# Tuning a minibinder against a bacterial endonuclease

The starting design is a helical minibinder of 76 residues that lays its first and third helices against a DNA/RNA non-specific endonuclease from Pseudomonadota. All structures and binding effects here are computed estimates, untested by experiment.

Target sequence: MLGATSHTIELDQGSKGGWNKALNGKLEVNATYKVGSYSYKTDELGRVKSVSGKLELNKVDRNTYQQSKAGKTDGIKDGLVDDEGGHLIASIFKGPGEQINYAAMNGNLNKGAWKRMENKWAEALSGNPPKEVKVEINSIFKGESKRPTAFEIIYEIDGKKVKRFLRNMPNGK

Starting binder: NEEDEATVRLYLRIFDGLLRQLAAREGFSPAELAYLQRATRRMGAEILAAGEGKNAELLYQRFLEVVAEFMRRRAQ

Here is the predicted structure of the unmutated complex.
């Protein structure tokens, strides 16, 4: 059995003009990065294999007027022709703008099925009272590619669990 | 197109929910809430007219800007 060393690295996400370079570069292997309320787990190749956490919408109040902006990325690693850089955790849920939170994602998937899933979460969080939304997104890889071939998403809205499997292809199929 | 319009309508409902939460928390007057509701709908219409209605992140960013400007003026 390979000795996997797992350790936890707690870092703050950056913003435009001050991105966190540790979250934008080569990641430690077999590690857990805690960024805000989200945990990113890396595999033995330093790829983000999962992200999980409790979602919250960015709220405006006296103490938190800051807005997230699209992050700085080095491009789409191992991407395909119709790919774009997709957020694992959308910025409306306070997802980091750094590269740790990006995956090469088919553009149709990203703008379609993935977006509709995120919209369902946003609607749940905007209610009165707000519903609790928890997510776990697992990226599935083939070989040493940094491009996920599919995503397994497990989410829970007020305790009701839903599982989705989306191939990294148009419509997730 | 229809998908853009549906997305904008959805996000305007989301923003209205957030404005009501904020109004209760901050004690906004009915006139203040109505102003924010109107400003938010104008923002949504502008984004839809610009062909960007499917961009939830932009909608949310602009909503926060509308609210932040109002909160700055209210504090003065």

On binder helix 1, Leu10, Tyr11 and Ile14 cover the target helix running through Asn119, Ala122, Glu123 and Ser126. Binder Leu22, Arg25 and Val67 gather around Val60 in a target loop. From helix 3, Tyr60 meets target Leu57, Asn58 and Ile92, while Met71 rests against target Tyr65.

Each mutant is made from, and compared with, the best binder so far, called the parent sequence.

## Leu10Phe + Tyr60Arg

If I had to sum up the prediction for Leu10Phe + Tyr60Arg in a word, it'd be worse. Phe10 keeps leucine's contacts with target Asn119 and Glu123, but Arg60 gives up the tyrosine's packing and hydrogen bond, only grazing target Asn58. The binder shifts, and its Tyr11 loses target Asn119. Arginine may be a poor match for the hydrophobic target residues Leu57 and Ile92, though either mutation could be responsible.

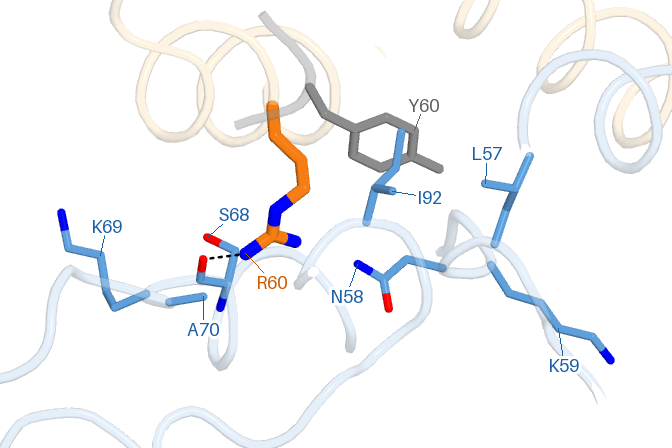
Tyr60Arg, with the old side chain in gray, the new one in orange, and target residues including Leu57, Asn58 and Ile92 in blue. Dashes in these pictures mark polar contacts in a single prediction; the text counts only contacts that most of the models share.

## Met71Asp

Against the parent sequence, Met71Asp likely ties on predicted binding. This helix 3 position trades packing against target Tyr65 for a salt bridge to target Arg62. The pose moves, and binder Arg25 loses its hydrogen bond to the backbone of target Val60. The gains and losses may simply cancel, and Met71 stays.

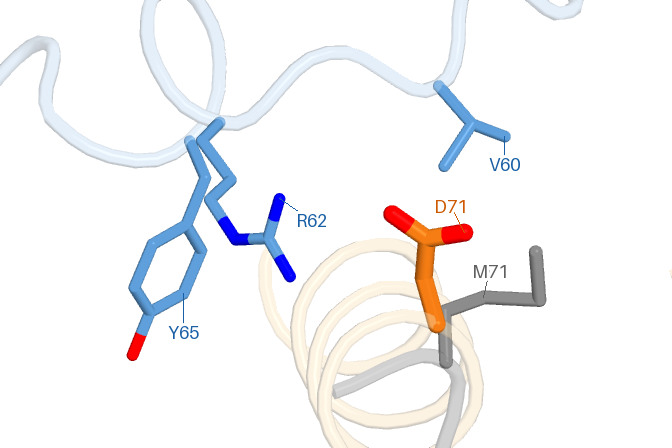
Met71Asp beside target Val60, Arg62 and Tyr65.

## Leu18Val + Leu64Tyr + Met71Ile

What Leu18Val + Leu64Tyr + Met71Ile produces in the model is tighter binding. On helix 3, Leu64 only brushes target Val60, whereas Tyr64 lies against target Asn58, Val60 and Tyr65. Ile71 meets target Asp61 in place of Tyr65. The shorter Val18 draws back from target Leu57 and Ser126, and binder Tyr60 loses target Asn58. No single mutation can take the credit, and all three enter the parent sequence.

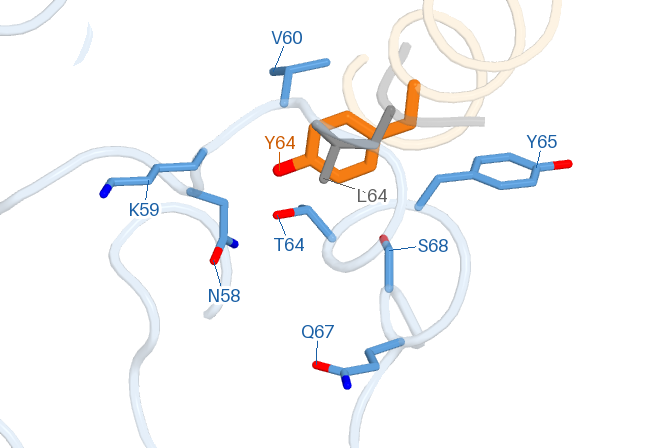
Leu64Tyr among target residues including Asn58, Val60 and Tyr65.

## Arg20Pro + Leu22Phe + Glu57Phe

Predicted affinity following Arg20Pro + Leu22Phe + Glu57Phe turns out far lower. Phe22 gains contact with target Val60 and Asp61, but Phe57 on helix 3 forfeits glutamate's hydrogen bond to target Ser91. The pose shifts, and binder Gln21 loses its hydrogen bonds to the target backbone. Although Arg20 hardly meets the target, proline lacks the backbone NH that a helix relies on and may distort helix 1.

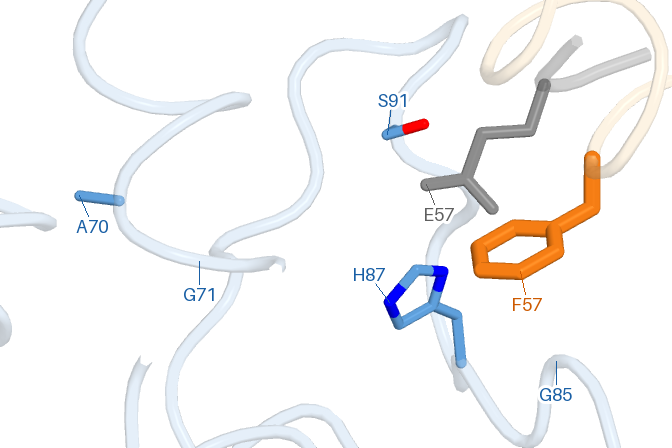
Glu57Phe near target residues including His87 and Ser91.

## Tyr11Ser

Summed up briefly, the prediction for Tyr11Ser is far worse. Tyr11 on helix 1 both presses against target Asn119 and hydrogen bonds to it. With serine there, the binder can no longer be placed reliably. Serine keeps a hydroxyl, so the missing ingredients are probably the ring's reach and packing surface.

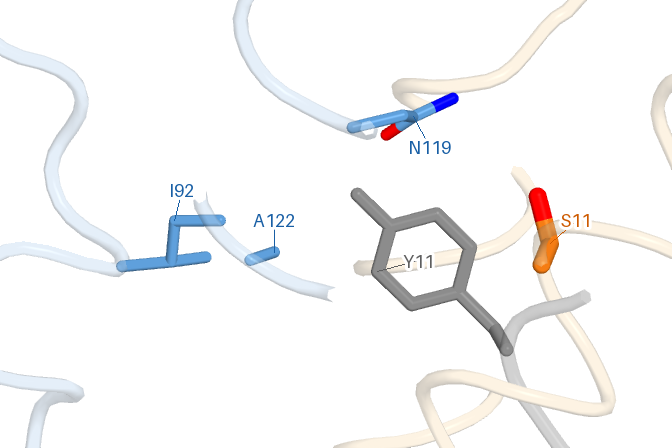
Tyr11Ser facing target Ile92, Asn119 and Ala122.

## Ile14Met + Tyr64Trp

Against the parent sequence, Ile14Met + Tyr64Trp is expected to lose heavily on binding. In the parent, Ile14 sits against target Ala122, Glu123 and Ser126, and Tyr64 against target Asn58, Val60 and Tyr65. The mutant has no dependable bound structure. Flexible methionine or bulky tryptophan could spoil the fit, but their effects can't be separated.

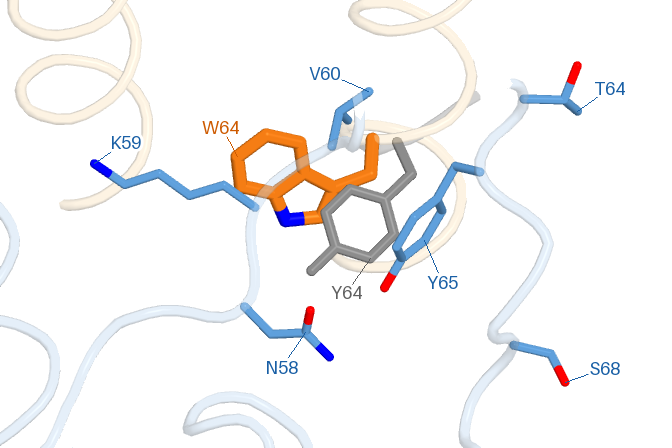
Tyr64Trp with target residues including Asn58, Val60 and Tyr65.

## Gly17His + Lys54Val

What Gly17His + Lys54Val produces, where the target is concerned, is tighter predicted binding. In the loop before helix 3, Lys54 has no lasting target contact, while Val54 makes a backbone hydrogen bond to target Lys115. On helix 1, His17 loses glycine's backbone hydrogen bond to target Asn128 and finds no new partner.

The binder also shifts: its Gln21 lets go of the target backbone, and its Glu3 gains contacts with target Lys115 and Arg116. Valine may steady the loop, and replacing glycine may firm up the helix. Both mutations are carried forward.

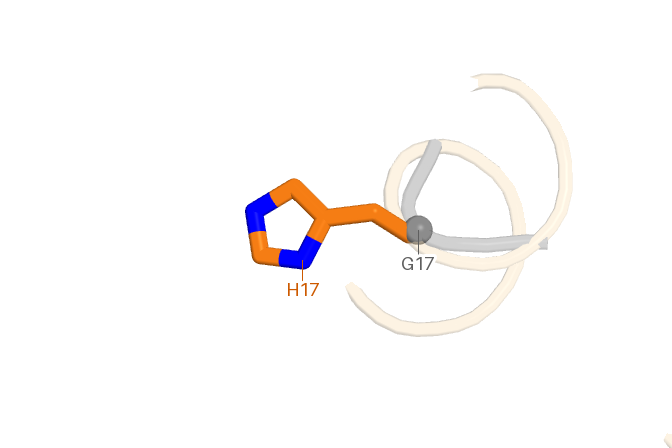
Gly17His, with the old binder laid onto the new pose and no target residue close enough to draw.

## Tyr11Gln + Tyr60Gln + Tyr64Ser

Computed affinity following Tyr11Gln + Tyr60Gln + Tyr64Ser turns out much lower. In the parent, Tyr11 covers target Ile92, Asn119 and Ala122, Tyr60 covers target Asn58, Ser91 and Ile92, and Tyr64 covers target Thr64 and Tyr65. No convincing complex emerges for the mutant. Its smaller polar side chains can still form hydrogen bonds, so lost packing is a plausible cause, though the three sites need not matter equally.

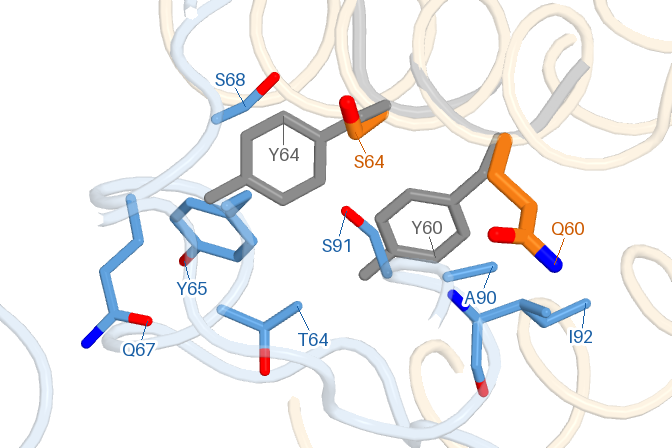
Tyr64Ser and Tyr60Gln, with the mutant laid onto the earlier design's pose near target residues including Thr64, Tyr65, Ser91 and Ile92.

## Ile71Met

In a word, the modeled effect of Ile71Met is neutral. Both side chains lean on target Tyr65 from near the end of helix 3, suggesting that this contact is not fussy about shape. The parent sequence keeps Ile71.

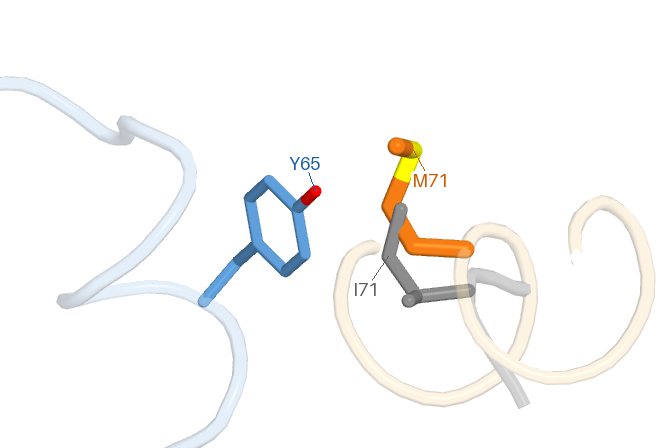
Ile71Met next to target Tyr65.

## Leu10Tyr + Ala56Ser

Against the parent sequence, Leu10Tyr + Ala56Ser loses on predicted binding by a wide margin. Leu10 fits against target Asn119 and Glu123, while Ala56 on helix 3 just skims target Ile92 and Glu118. The mutant's placement is too uncertain to read contacts from. As with the earlier phenylalanine, a ring may be too large for position 10, but neither is tested alone.

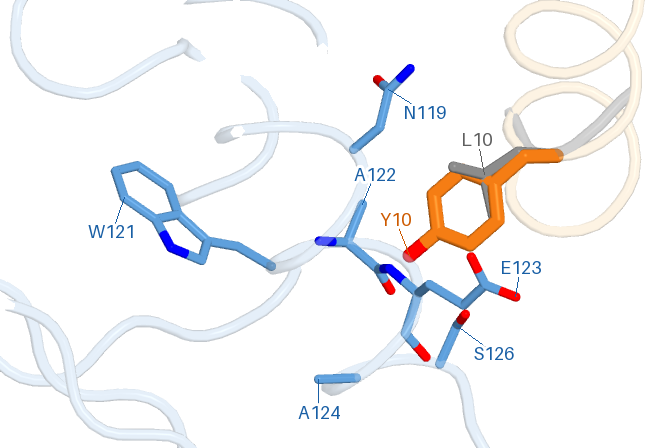
Leu10Tyr, with the mutant laid onto the earlier design's pose beside target residues including Asn119, Ala122 and Glu123.

## Ala56Arg + Phe63Tyr

What Ala56Arg + Phe63Tyr yields is weaker modeled binding. Arg56 reaches much farther than alanine, hydrogen bonding to target Asn110, lying along Lys115 and forming a salt bridge with Glu118. Binder position 63 touches target Val60 with either ring. Meanwhile, binder Tyr11 loses its hold on target Asn119 and Ala122, a cost that may outweigh all those new polar contacts.

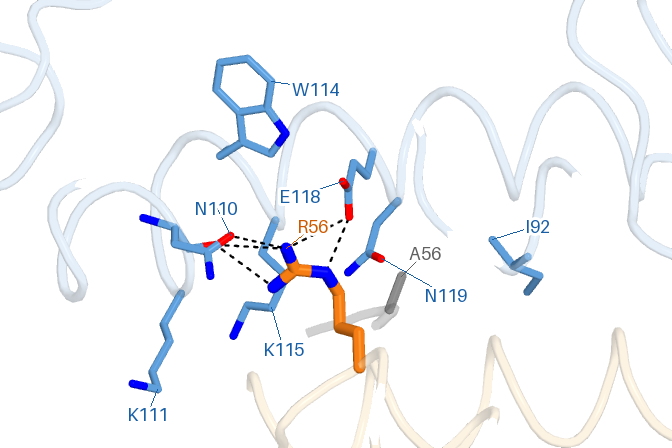
Ala56Arg among target residues including Asn110, Lys115 and Glu118.

## Leu10Val + Arg25Met

Expected affinity following Leu10Val + Arg25Met is far lower. These helix 1 mutations shorten the side chain facing target Asn119 and Glu123 and remove the one that hydrogen bonds to the backbone of target Val60. The model offers no trustworthy arrangement for the resulting complex. Valine may lack leucine's reach, although this pair alone can't assign the blame.

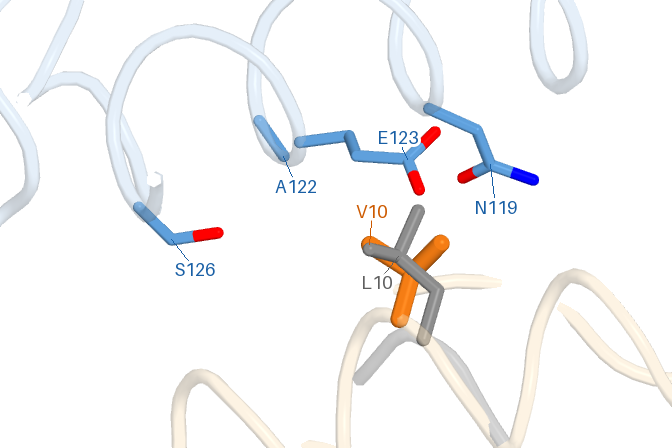
Leu10Val opposite target Asn119, Ala122, Glu123 and Ser126.

## Val54Gly

If I had to sum up the forecast for Val54Gly, it'd be much worse. The loop loses its backbone hydrogen bond to target Lys115, and binder Glu3 and Asn55 stop packing against that same lysine. New contacts with target Ser91 and Ile92 don't make up for it. Glycine could in principle form the same backbone bond, so valine's role is probably to hold the loop in a suitable shape.

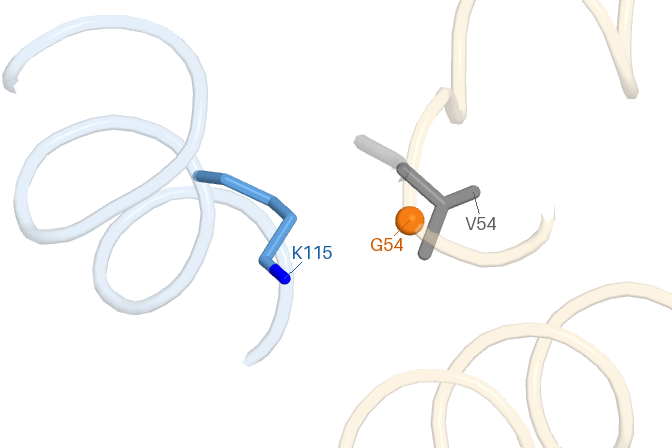
Val54Gly alongside target Lys115.

## Gly53Asp

Against the parent sequence, Gly53Asp likely loses on computed binding. Gly53 in the binder loop scarcely reaches target Lys111, whereas aspartate settles against it and forms a salt bridge. However, the new negative charge also lands near target Glu84, and binder Glu3 loses its salt bridge to target Lys115. The repulsion and the lost pairing seem to cost more than the new bridge earns.

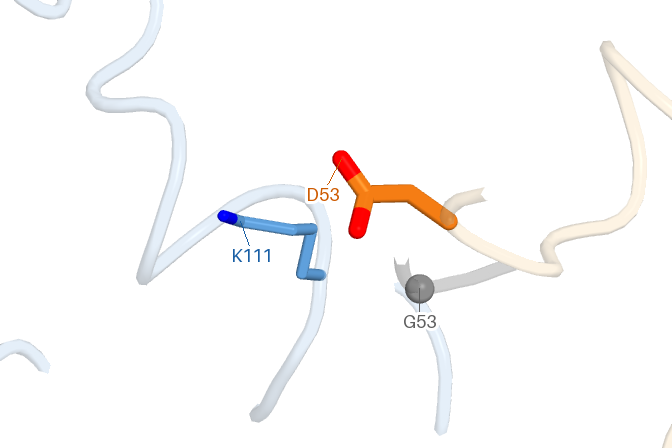
Gly53Asp beside target Lys111.

## Arg25Glu + Tyr60Phe + Ile71Met

What Arg25Glu + Tyr60Phe + Ile71Met produces is essentially unaltered predicted binding. Phe60 drops the hydrogen bond to target Asn58 but retains the packing against Asn58, Ser91 and Ile92, hinting that the ring matters more than the hydroxyl. Glu25 lacks arginine's bond to target Val60, binder Glu57 loses its bond to target His87, and Met71 stays on target Tyr65. None of these mutations is kept.

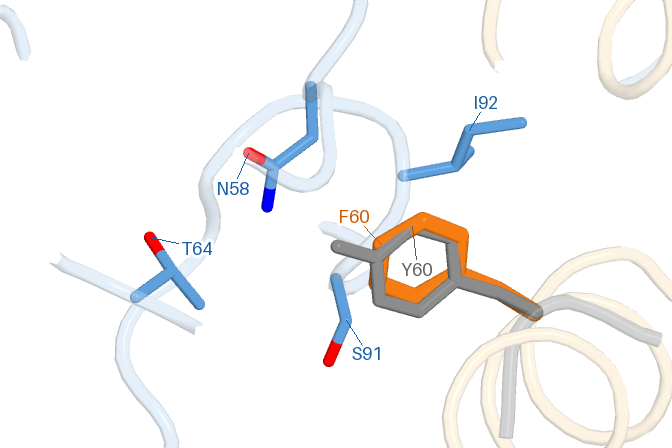
Tyr60Phe with target Asn58, Thr64, Ser91 and Ile92.

## Glu3Ala

Modeled affinity following Glu3Ala turns out sharply lower. Near the start of helix 1, Glu3 lies against target Lys115 and Arg116 and forms salt bridges with both. Alanine has neither the charge nor the length to do this, which likely explains why the mutant finds no well-defined place on the target.

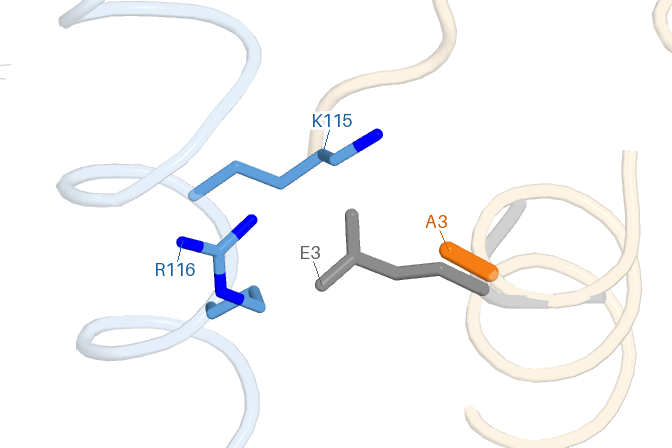
Glu3Ala facing target Lys115 and Arg116.

## Tyr64Leu

My one-word summary of the prediction for Tyr64Leu is better. Tyr64 hydrogen bonds to the backbone of target Thr64 and Gln67 and rests against Thr64 and Tyr65. Leucine, the starting residue here, gives up those bonds and nestles among target Val60, Thr64 and Ser68. A compact hydrophobic side chain appears to suit the current pose, and tyrosine's earlier arrival in a winning trio doesn't prove that it helped. Leu64 joins the parent sequence.

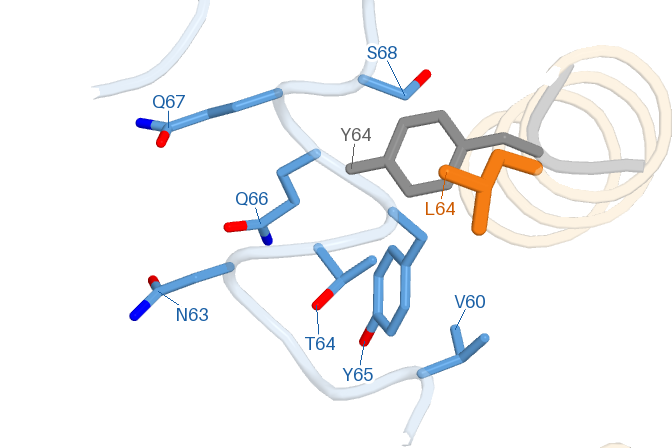
Tyr64Leu among target residues including Val60, Thr64, Tyr65 and Ser68.

## Arg25Asp

Against the parent sequence, Arg25Asp is predicted to roughly tie on binding. Aspartate loses the hydrogen bond to the backbone of target Val60 and makes no persistent contact in its place. That bond appears dispensable, which points toward Leu10Val as the likelier problem in Leu10Val + Arg25Met. Arg25 stays.

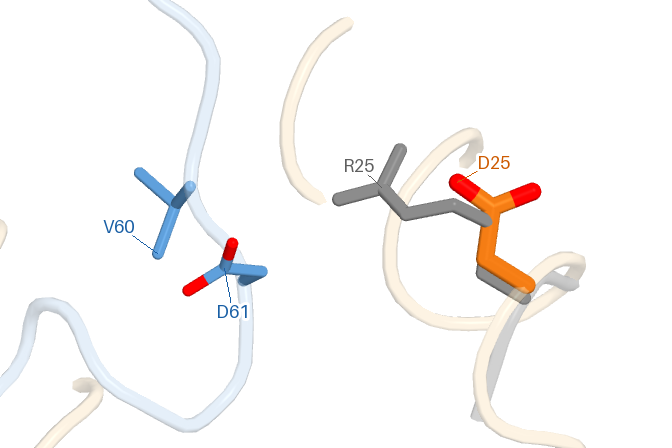
Arg25Asp near target Val60 and Asp61.

## What this target wants from a binder

The best design carries Gly17His + Leu18Val + Lys54Val + Met71Ile relative to the start. It is predicted to bind far better, with a confidently modeled interface.

Final binder: NEEDEATVRLYLRIFDHVLRQLAAREGFSPAELAYLQRATRRMGAEILAAGEGVNAELLYQRFLEVVAEFIRRRAQ

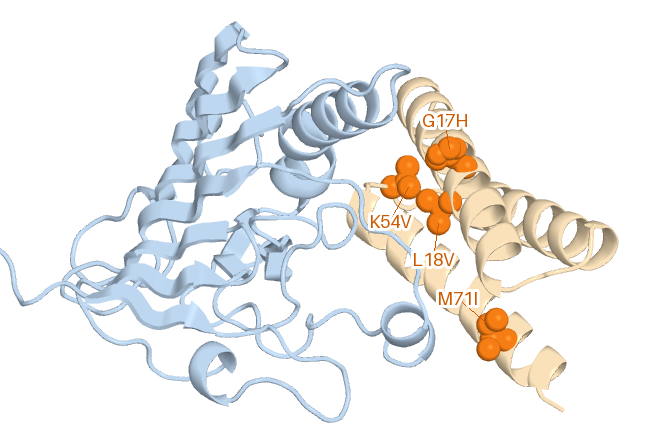
The whole final complex, with the target in pale blue, the binder in pale orange and the side chains that differ from the start as orange spheres.

The predictions favor an acidic side chain at binder position 3 to pair with target Lys115 and Arg116, valine at 54 where the loop backbone meets Lys115, and tyrosine at 11 to span target Ile92, Asn119 and Ala122. A single mutation to a small residue at any of these positions is very costly. At binder position 64, leucine is preferred over tyrosine for the surface formed by target Val60, Thr64 and Ser68.

With less certainty, because the evidence comes from combined mutations, they favor binder Leu10 and Ile14 against the target helix, and an aromatic ring at 60 against target Asn58, Ser91 and Ile92. Binder positions 25 and 71 are more forgiving, each tolerating even aspartate.

The models argue against an acid at binder position 53, close to target Glu84, and probably against proline within helix 1 or a long side chain at 56. Added salt bridges and hydrogen bonds are no guarantee of progress: the favored designs keep binder Glu3, Tyr11 and Val54 seated on the target helix that carries Lys115 and Asn119.